# Nanobody mutations against a toluene-4-monooxygenase system B family protein

Target, a toluene-4-monooxygenase system B family protein from Streptomyces: MSAIFIRAVFDGDLMVRLIPIDDTDSVASVAEAIAHQAVGTMVFPQDRPIGVWHDENLLDPKDTVGAVGIAPMDVLRVAYV

Starting nanobody, numbered sequentially along the chain: EVQLQASGGGLVQAGGSLRLSCAASGRTSSIATMAWFRQAPGKEREFVTAIKLVLDTTSYTDSVKGRFTISRDNAKNTVYLEMNSLKPEDTAVYYCATTTEFFLEITPKEENYNYWGQGTQVTVSS

Predicted complex (target, then binder):
């Protein structure tokens, strides 16, 4: 069972989605979970890199949720770059 | 400022096996995906396989599925390509390449890979 929920926004998606995450999850795995719900439905898949932002900070995909300090109900934004 | 060294190529009979290595040095912490491409004589370079280094997600071109396996050694910043059941059609120069950018799907397009190693020749005789 995941430790907390966050509010996920994929750029171009009309929905804010609740995503369960754990301190040990990588930013990369969280990004894939967010994309799984948005890309191919509300957001067209693109062969471009993506970024993940917490507040205004671009996250390193190798960092863990715990290392970044993501709190319950924080907003994570994902966009093609 | 990522340097890649591919090795392990050689001459092998059809049905045989080879293991290629790609060792990374420099700013290896920035590497997101490591891939193998190959170029047969007179053909364009084509995607073979890749692995995303955080999630260990892999992708293979159809012609090598079930015969080739990509893997990595976290401790040595090295990626391996184990090639089994080799065919004369696998004869090519094999290149390892990396991208430092984060892609949701493994990209097969060579223009998306920004660091390249020198190739290693694989020759499969009938």
């Amino acid at each position: 069972m995941s430790a907390i929920f966050i509010r996920a926004v994929f750029d171009g998606d009309l929905m804010v989605r609740l995503i369960p995450i754990d301190d040990t999850d990588s930013v990369a795995s969280v990004a894939e979970a967010i994309a799984h719900q948005a890309v191919g439905t509300m957001v067209f898949p693109q062969d471009r890199p993506i970024g993940v932002w917490h507040d205004e900070n671009l996250l390193d995909p190798k960092d863990t949720v715990g290392a970044v300090g993501i709190a319950p109900m924080d907003v994570l934004r994902v966009a093609y770059v | 400022e990522v340097q890649l060294q591919a090795s392990g190529g050689g001459l092998v009979q059809a049905g045989g096996s080879l293991r290629l290595s790609c060792a990374a040095s420099g700013r290896t912490s920035s590497i997101a995906t490591m891939a193998w491409f190959r170029q047969a004589p007179g053909k364009e370079r084509e995607f073979v396989t890749a692995i995303k280094l955080v999630l260990d997600t892999t992708s293979y071109t159809d012609s090598v599925k079930g015969r080739f396996t990509i893997s990595r050694d976290n401790a040595k910043n090295t990626v391996y390509l184990e090639m089994n059941s080799l065919k004369p059609e696998d004869t090519a120069v094999y290149y390892c390449a990396t991208t430092t950018e984060f892609f949701l799907e493994i990209t097969p397009k060579e223009e998306n890979y920004n660091y390249w190693g020198q190739g290693t020749q694989v020759t499969v005789s009938s």

All structures and effects on binding described here came from computation, not from experiment.

## CDR2 and CDR3 along the target's helix

The first candidate, V54F/F102H, was expected to help binding. In CDR2, V54 had touched target A28 and K62, while F54 lay against P61 and K62. In CDR3, H102 kept the old phenylalanine's contacts with target A28 and I50, including a backbone hydrogen bond to I50. It lost A31 and P61 but hydrogen-bonded to E32 in the target's helix, which a phenylalanine ring cannot do. Binder L104 also shifted from target I50 toward H36 and V39. Either mutation could have supplied the gain, and both were carried forward.

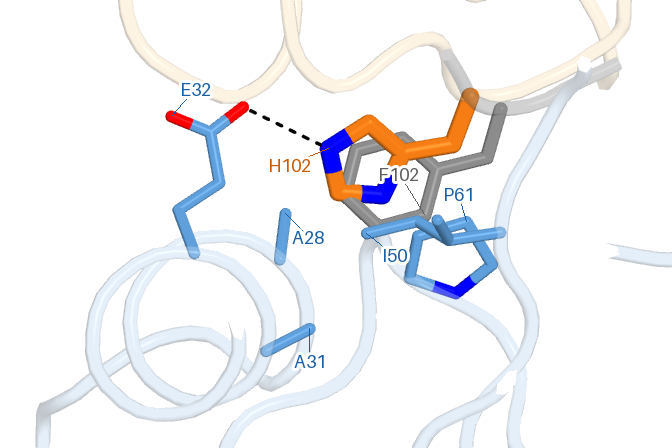
F102H near target A28, A31, E32, I50 and P61, with the old side chain in gray, the new one in orange and target residues in blue. Only one of the repeated predictions is pictured each time, with dashes for its possible hydrogen bonds; the text counts only contacts that most of the models share.

H102E/L104V was expected to hurt badly. No reliable binding arrangement emerged for this pair of CDR3 mutations. Glutamate probably put a negative charge beside target E32, where histidine had made a hydrogen bond, and valine shortened a side chain that had reached target E32, A35, H36 and V39. Their effects could not be separated.

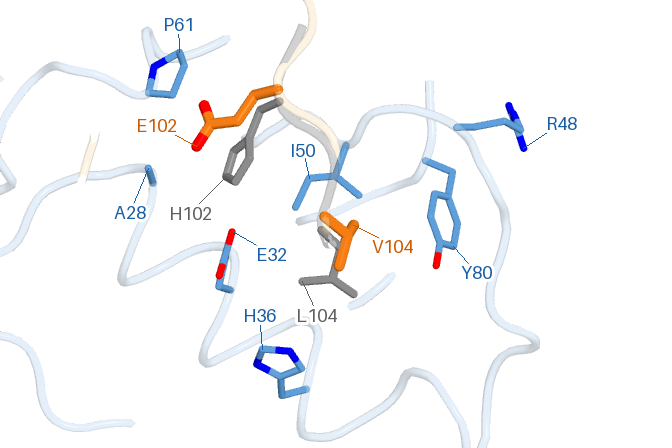
H102E/L104V laid onto the earlier design's pose, near target A28, E32, H36, I50 and Y80.

L55M/H102Y was expected to help, and it became the best design so far. In CDR2, methionine touched the same target helix residues as leucine: A28, S29 and E32. Y102 kept both hydrogen bonds, to target E32 and the I50 backbone, and recovered the contact with P61. Binder L104 left target H36 and V39 for F10, I50 and Y80 on the strands. Tyrosine plausibly combined phenylalanine's broad ring with histidine's ability to donate a hydrogen bond, although methionine may have contributed too.

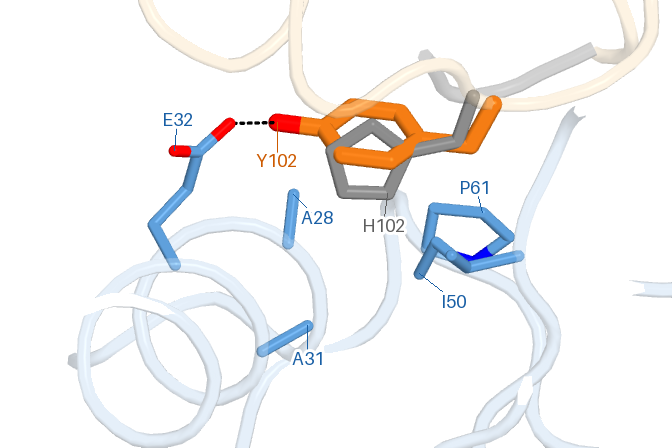
H102Y among target A28, A31, E32, I50 and P61.

## CDR3 across the target's loops and strands

On its own, F103K was expected to hurt severely. The binder's phenylalanine had rested along the target loop formed by D47, R48 and P49. Lysine still touched R48 and P49 and formed a salt bridge with D47, but binder T107 lost its hydrogen bond to D47, K109 stopped resting against that residue, and L104 lost target F10. The new charge pair apparently could not make up for the ring and the neighboring contacts.

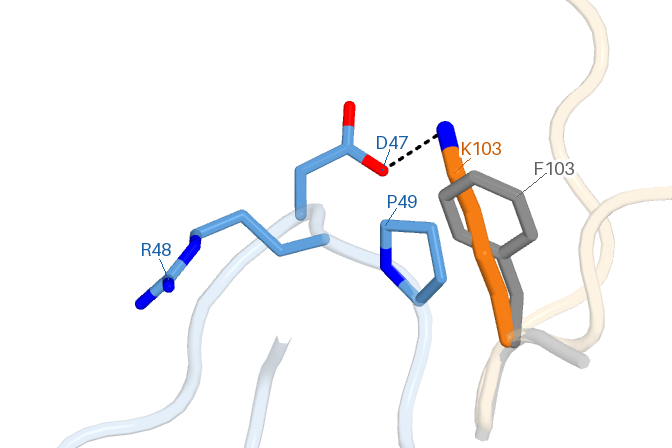
F103K beside target D47, R48 and P49.

Y102E was also expected to hurt greatly, and it left the nanobody without a dependable pose. Tyrosine had covered target A28, I50 and P61 while hydrogen-bonding to E32. Glutamate offered less nonpolar surface and would likely repel E32. This single mutation suggested that glutamate alone could have accounted for the H102E/L104V result.

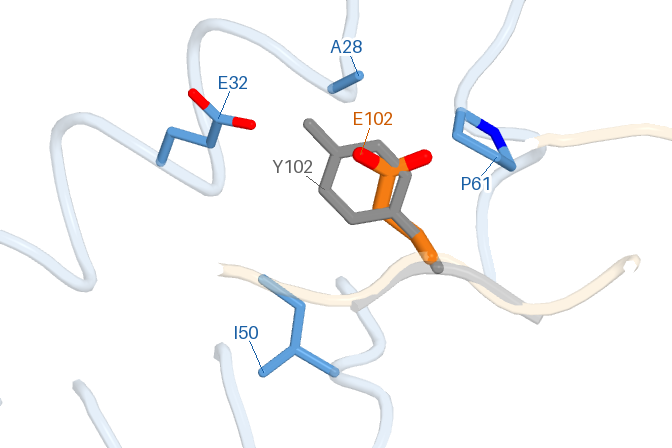
Y102E with target A28, E32, I50 and P61.

L104S was expected to hurt by a wide margin. The binder's leucine had sat between the target's helix (E32, A35) and strands (F10, I50, Y80). With serine, the complex could not be modelled with confidence. A small polar side chain would presumably leave this largely hydrophobic site unfilled.

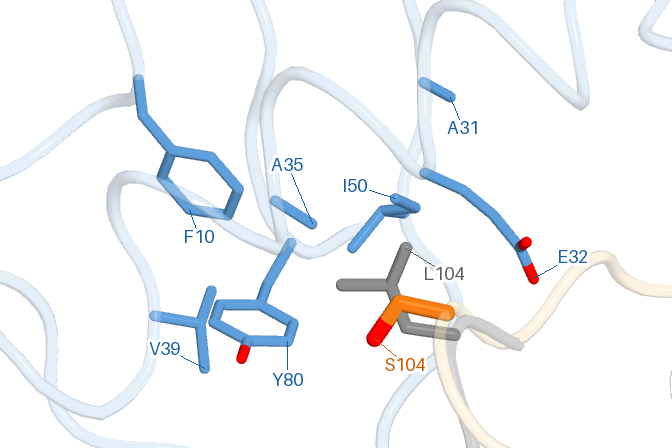
L104S and the site around target F10, E32, A35, I50 and Y80.

The next candidate, Y102L/K109H, was expected to hurt heavily. L102 retained contact with target A28, I50 and P61 and the backbone hydrogen bond, but lost the bond to E32. Binder L104 moved off target F10, I50 and Y80 toward V39. Farther along CDR3, H109 only grazed target D47, where lysine had formed a salt bridge. Any of these losses could have mattered.

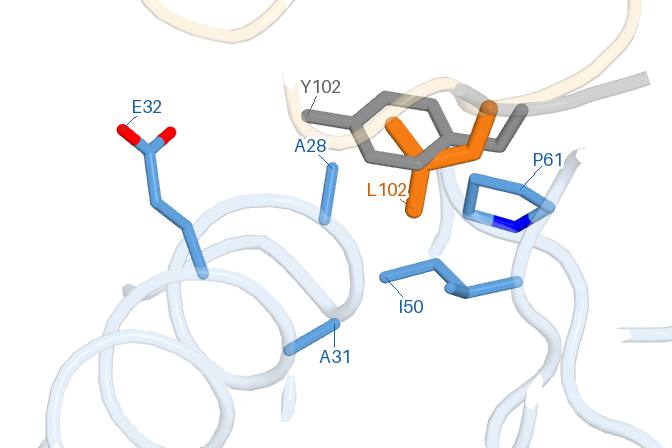
Y102L near target A28, A31, E32, I50 and P61.

With Y102K/F103W, the changes were expected to hurt sharply, and no convincing pose was found. Lysine might have paired with target E32, but it removed the ring that had lain against A28, I50 and P61. Tryptophan kept position 103 aromatic, though it may have been too bulky beside the target's D47–P49 loop. Neither could be singled out.

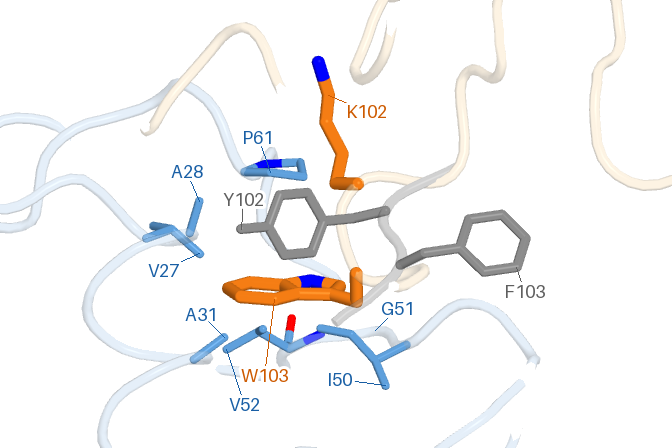
Y102K/F103W placed on the earlier design's pose, with target A28, A31, I50 and P61 among the residues drawn.

F103L/K109N was expected to hurt a great deal. L103 still touched target R48 and P49 but no longer reached D47, and N109 made only slight contact with D47 in place of the salt bridge. Both mutations thus withdrew from the same target residue. Leucine may have been a poor substitute for a flat ring, but it was not tested alone.

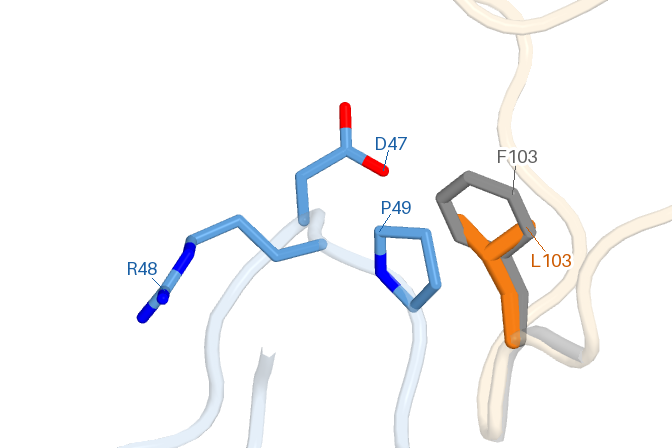
F103L alongside target D47, R48 and P49.

Like serine at that position, L104T was expected to hurt markedly, and it gave no trustworthy pose. Threonine has one more methyl group than serine but remains short and polar. It probably could not span the space that leucine had occupied between target A35 and F10, I50 and Y80.

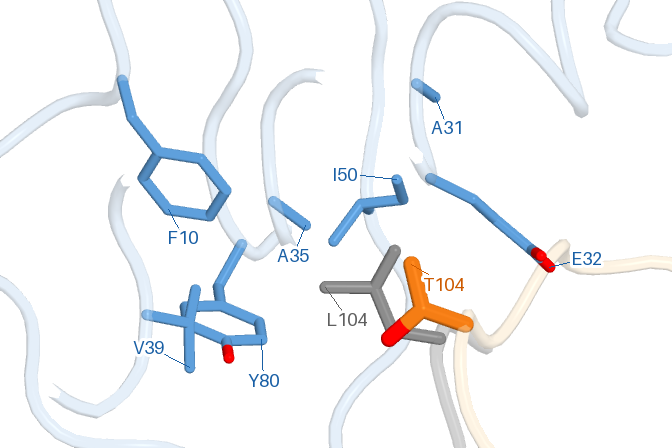
L104T among target F10, E32, A35, I50 and Y80.

## The contacts around target E32 and K62

K52F/Y102R was expected to hurt considerably, with no credible placement of the nanobody. In CDR2, K52 had formed a salt bridge with target E32, which phenylalanine could not do. Arginine at 102 offered E32 another positive charge but gave up the tyrosine ring. Both of the binder's polar links to E32 changed at once, so their separate importance stayed unclear.

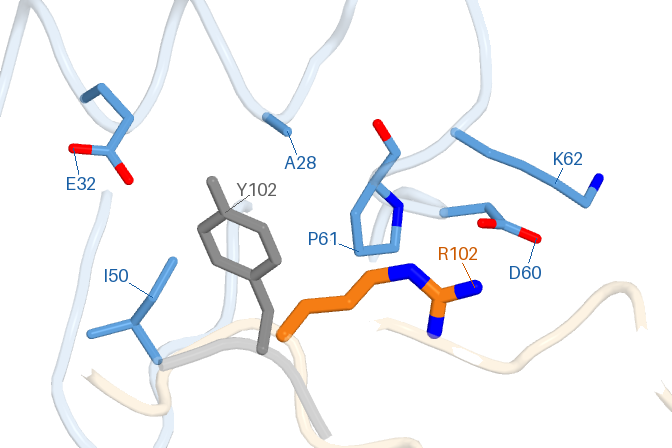
Y102R in the variant overlaid on the earlier design's pose, near target A28, E32, I50, P61 and K62.

F54I was expected to help and was carried into the best design so far. Isoleucine touched target A28, P61 and K62, just as phenylalanine had in the preceding design. Binder S29 in CDR1 regained a backbone hydrogen bond to target K62 that the starting design had made, while binder M55 lost contact with E32. The more compact side chain may have let CDR1 settle closer, though the contacts did not fully explain the gain.

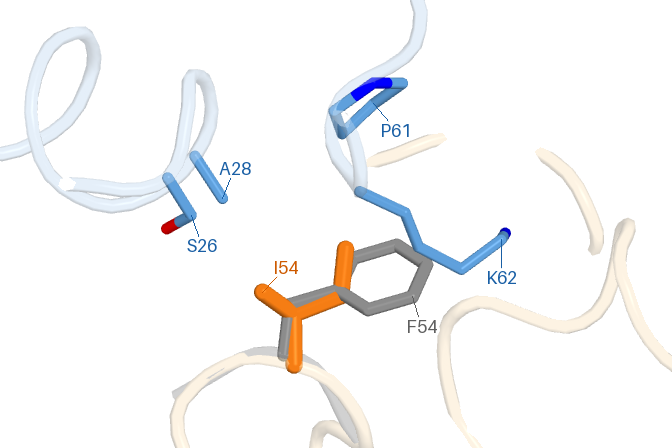
F54I beside target S26, A28, P61 and K62.

## The interface margins and the D47 loop

T28N/E105G was expected to hurt. Neither binder position, 28 in CDR1 or 105 in CDR3, had a persistent target contact before or after, so the contacts offered no explanation. Glycine directly after L104 might have loosened CDR3, but an effect of the asparagine could not be excluded.

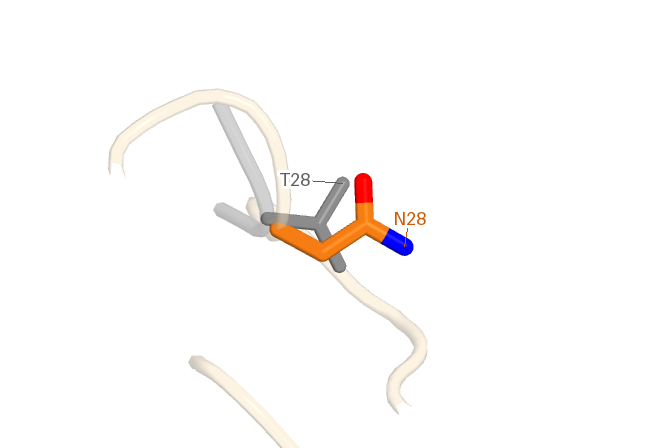
T28N on the binder, with no target residue close enough to be drawn.

For K52H/F103D, the mutations were expected to hurt drastically, and the pose became unreliable. Histidine, shorter than lysine and mostly neutral, was unlikely to preserve the salt bridge with target E32. Aspartate removed the ring at 103 and would have brought a negative charge near target D47. Either change could have been responsible.

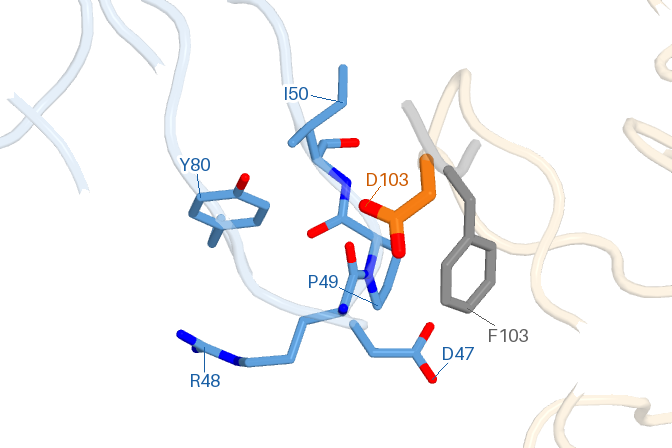
K52H/F103D laid onto the earlier design's pose, showing F103D near target D47, R48 and P49.

E105G/K109G was expected to hurt substantially and also yielded no dependable pose. Binder E105 had made no lasting target contact, whereas K109 had rested against target D47 and formed a salt bridge with it. Besides removing that bridge, two glycines may have made CDR3 too flexible to hold its shape.

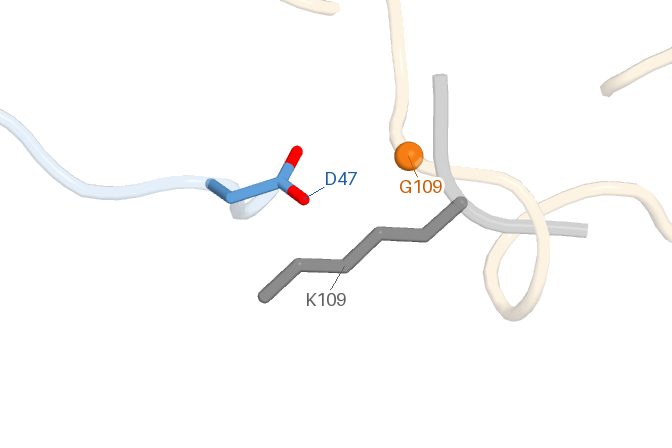
K109G, from the E105G/K109G candidate, near target D47.

K109G alone was expected to make little difference, and it was not kept. Glycine had no lasting target contact, so the salt bridge with D47 appeared dispensable. This pointed to E105G, alone or in combination, as the source of the preceding loss. It also suggested that Y102L and F103L had driven the losses in their pairs, although H109 and N109 were never tested separately.

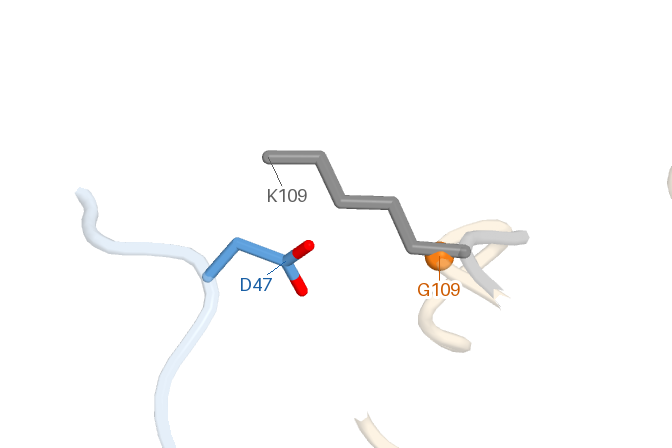
K109G as a single mutation near target D47.

## The resulting design and the target's preferences

The best design overall carried V54I/L55M/F102Y relative to the start: EVQLQASGGGLVQAGGSLRLSCAASGRTSSIATMAWFRQAPGKEREFVTAIKLIMDTTSYTDSVKGRFTISRDNAKNTVYLEMNSLKPEDTAVYYCATTTEYFLEITPKEENYNYWGQGTQVTVSS

It was predicted to bind far better than the starting nanobody, with moderate confidence in the modelled interface.

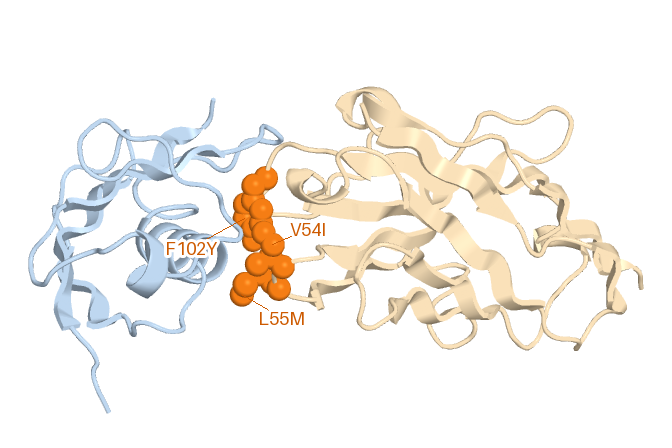
The whole final complex, with the target in pale blue, the binder in pale orange and the side chains that differ from the start as orange spheres.

The predictions favored an interface carried by binder positions 102 to 104 in CDR3. At 102 they favored an aromatic ring against target A28, I50 and P61, with a backbone hydrogen bond to I50 and preferably a side-chain donor for E32, as tyrosine provided. At 103 they favored phenylalanine along the target's D47–P49 loop. At 104 they favored leucine, long and hydrophobic enough to reach from the target's helix to F10, I50 and Y80.

In CDR2, they favored isoleucine over phenylalanine at 54, against target A28, P61 and K62. Methionine suited position 55 beside the helix, though its own contribution was not isolated. Keeping binder K52 paired with target E32 looked prudent, but it was only ever changed alongside a key CDR3 residue. Binder K109 seemed optional despite its salt bridge.

The predictions argued against charged side chains at 102 or 103, even near an opposite charge on the target, and against small polar ones at 104. Less firmly, they disfavored leucine in place of either ring and glycine at 105.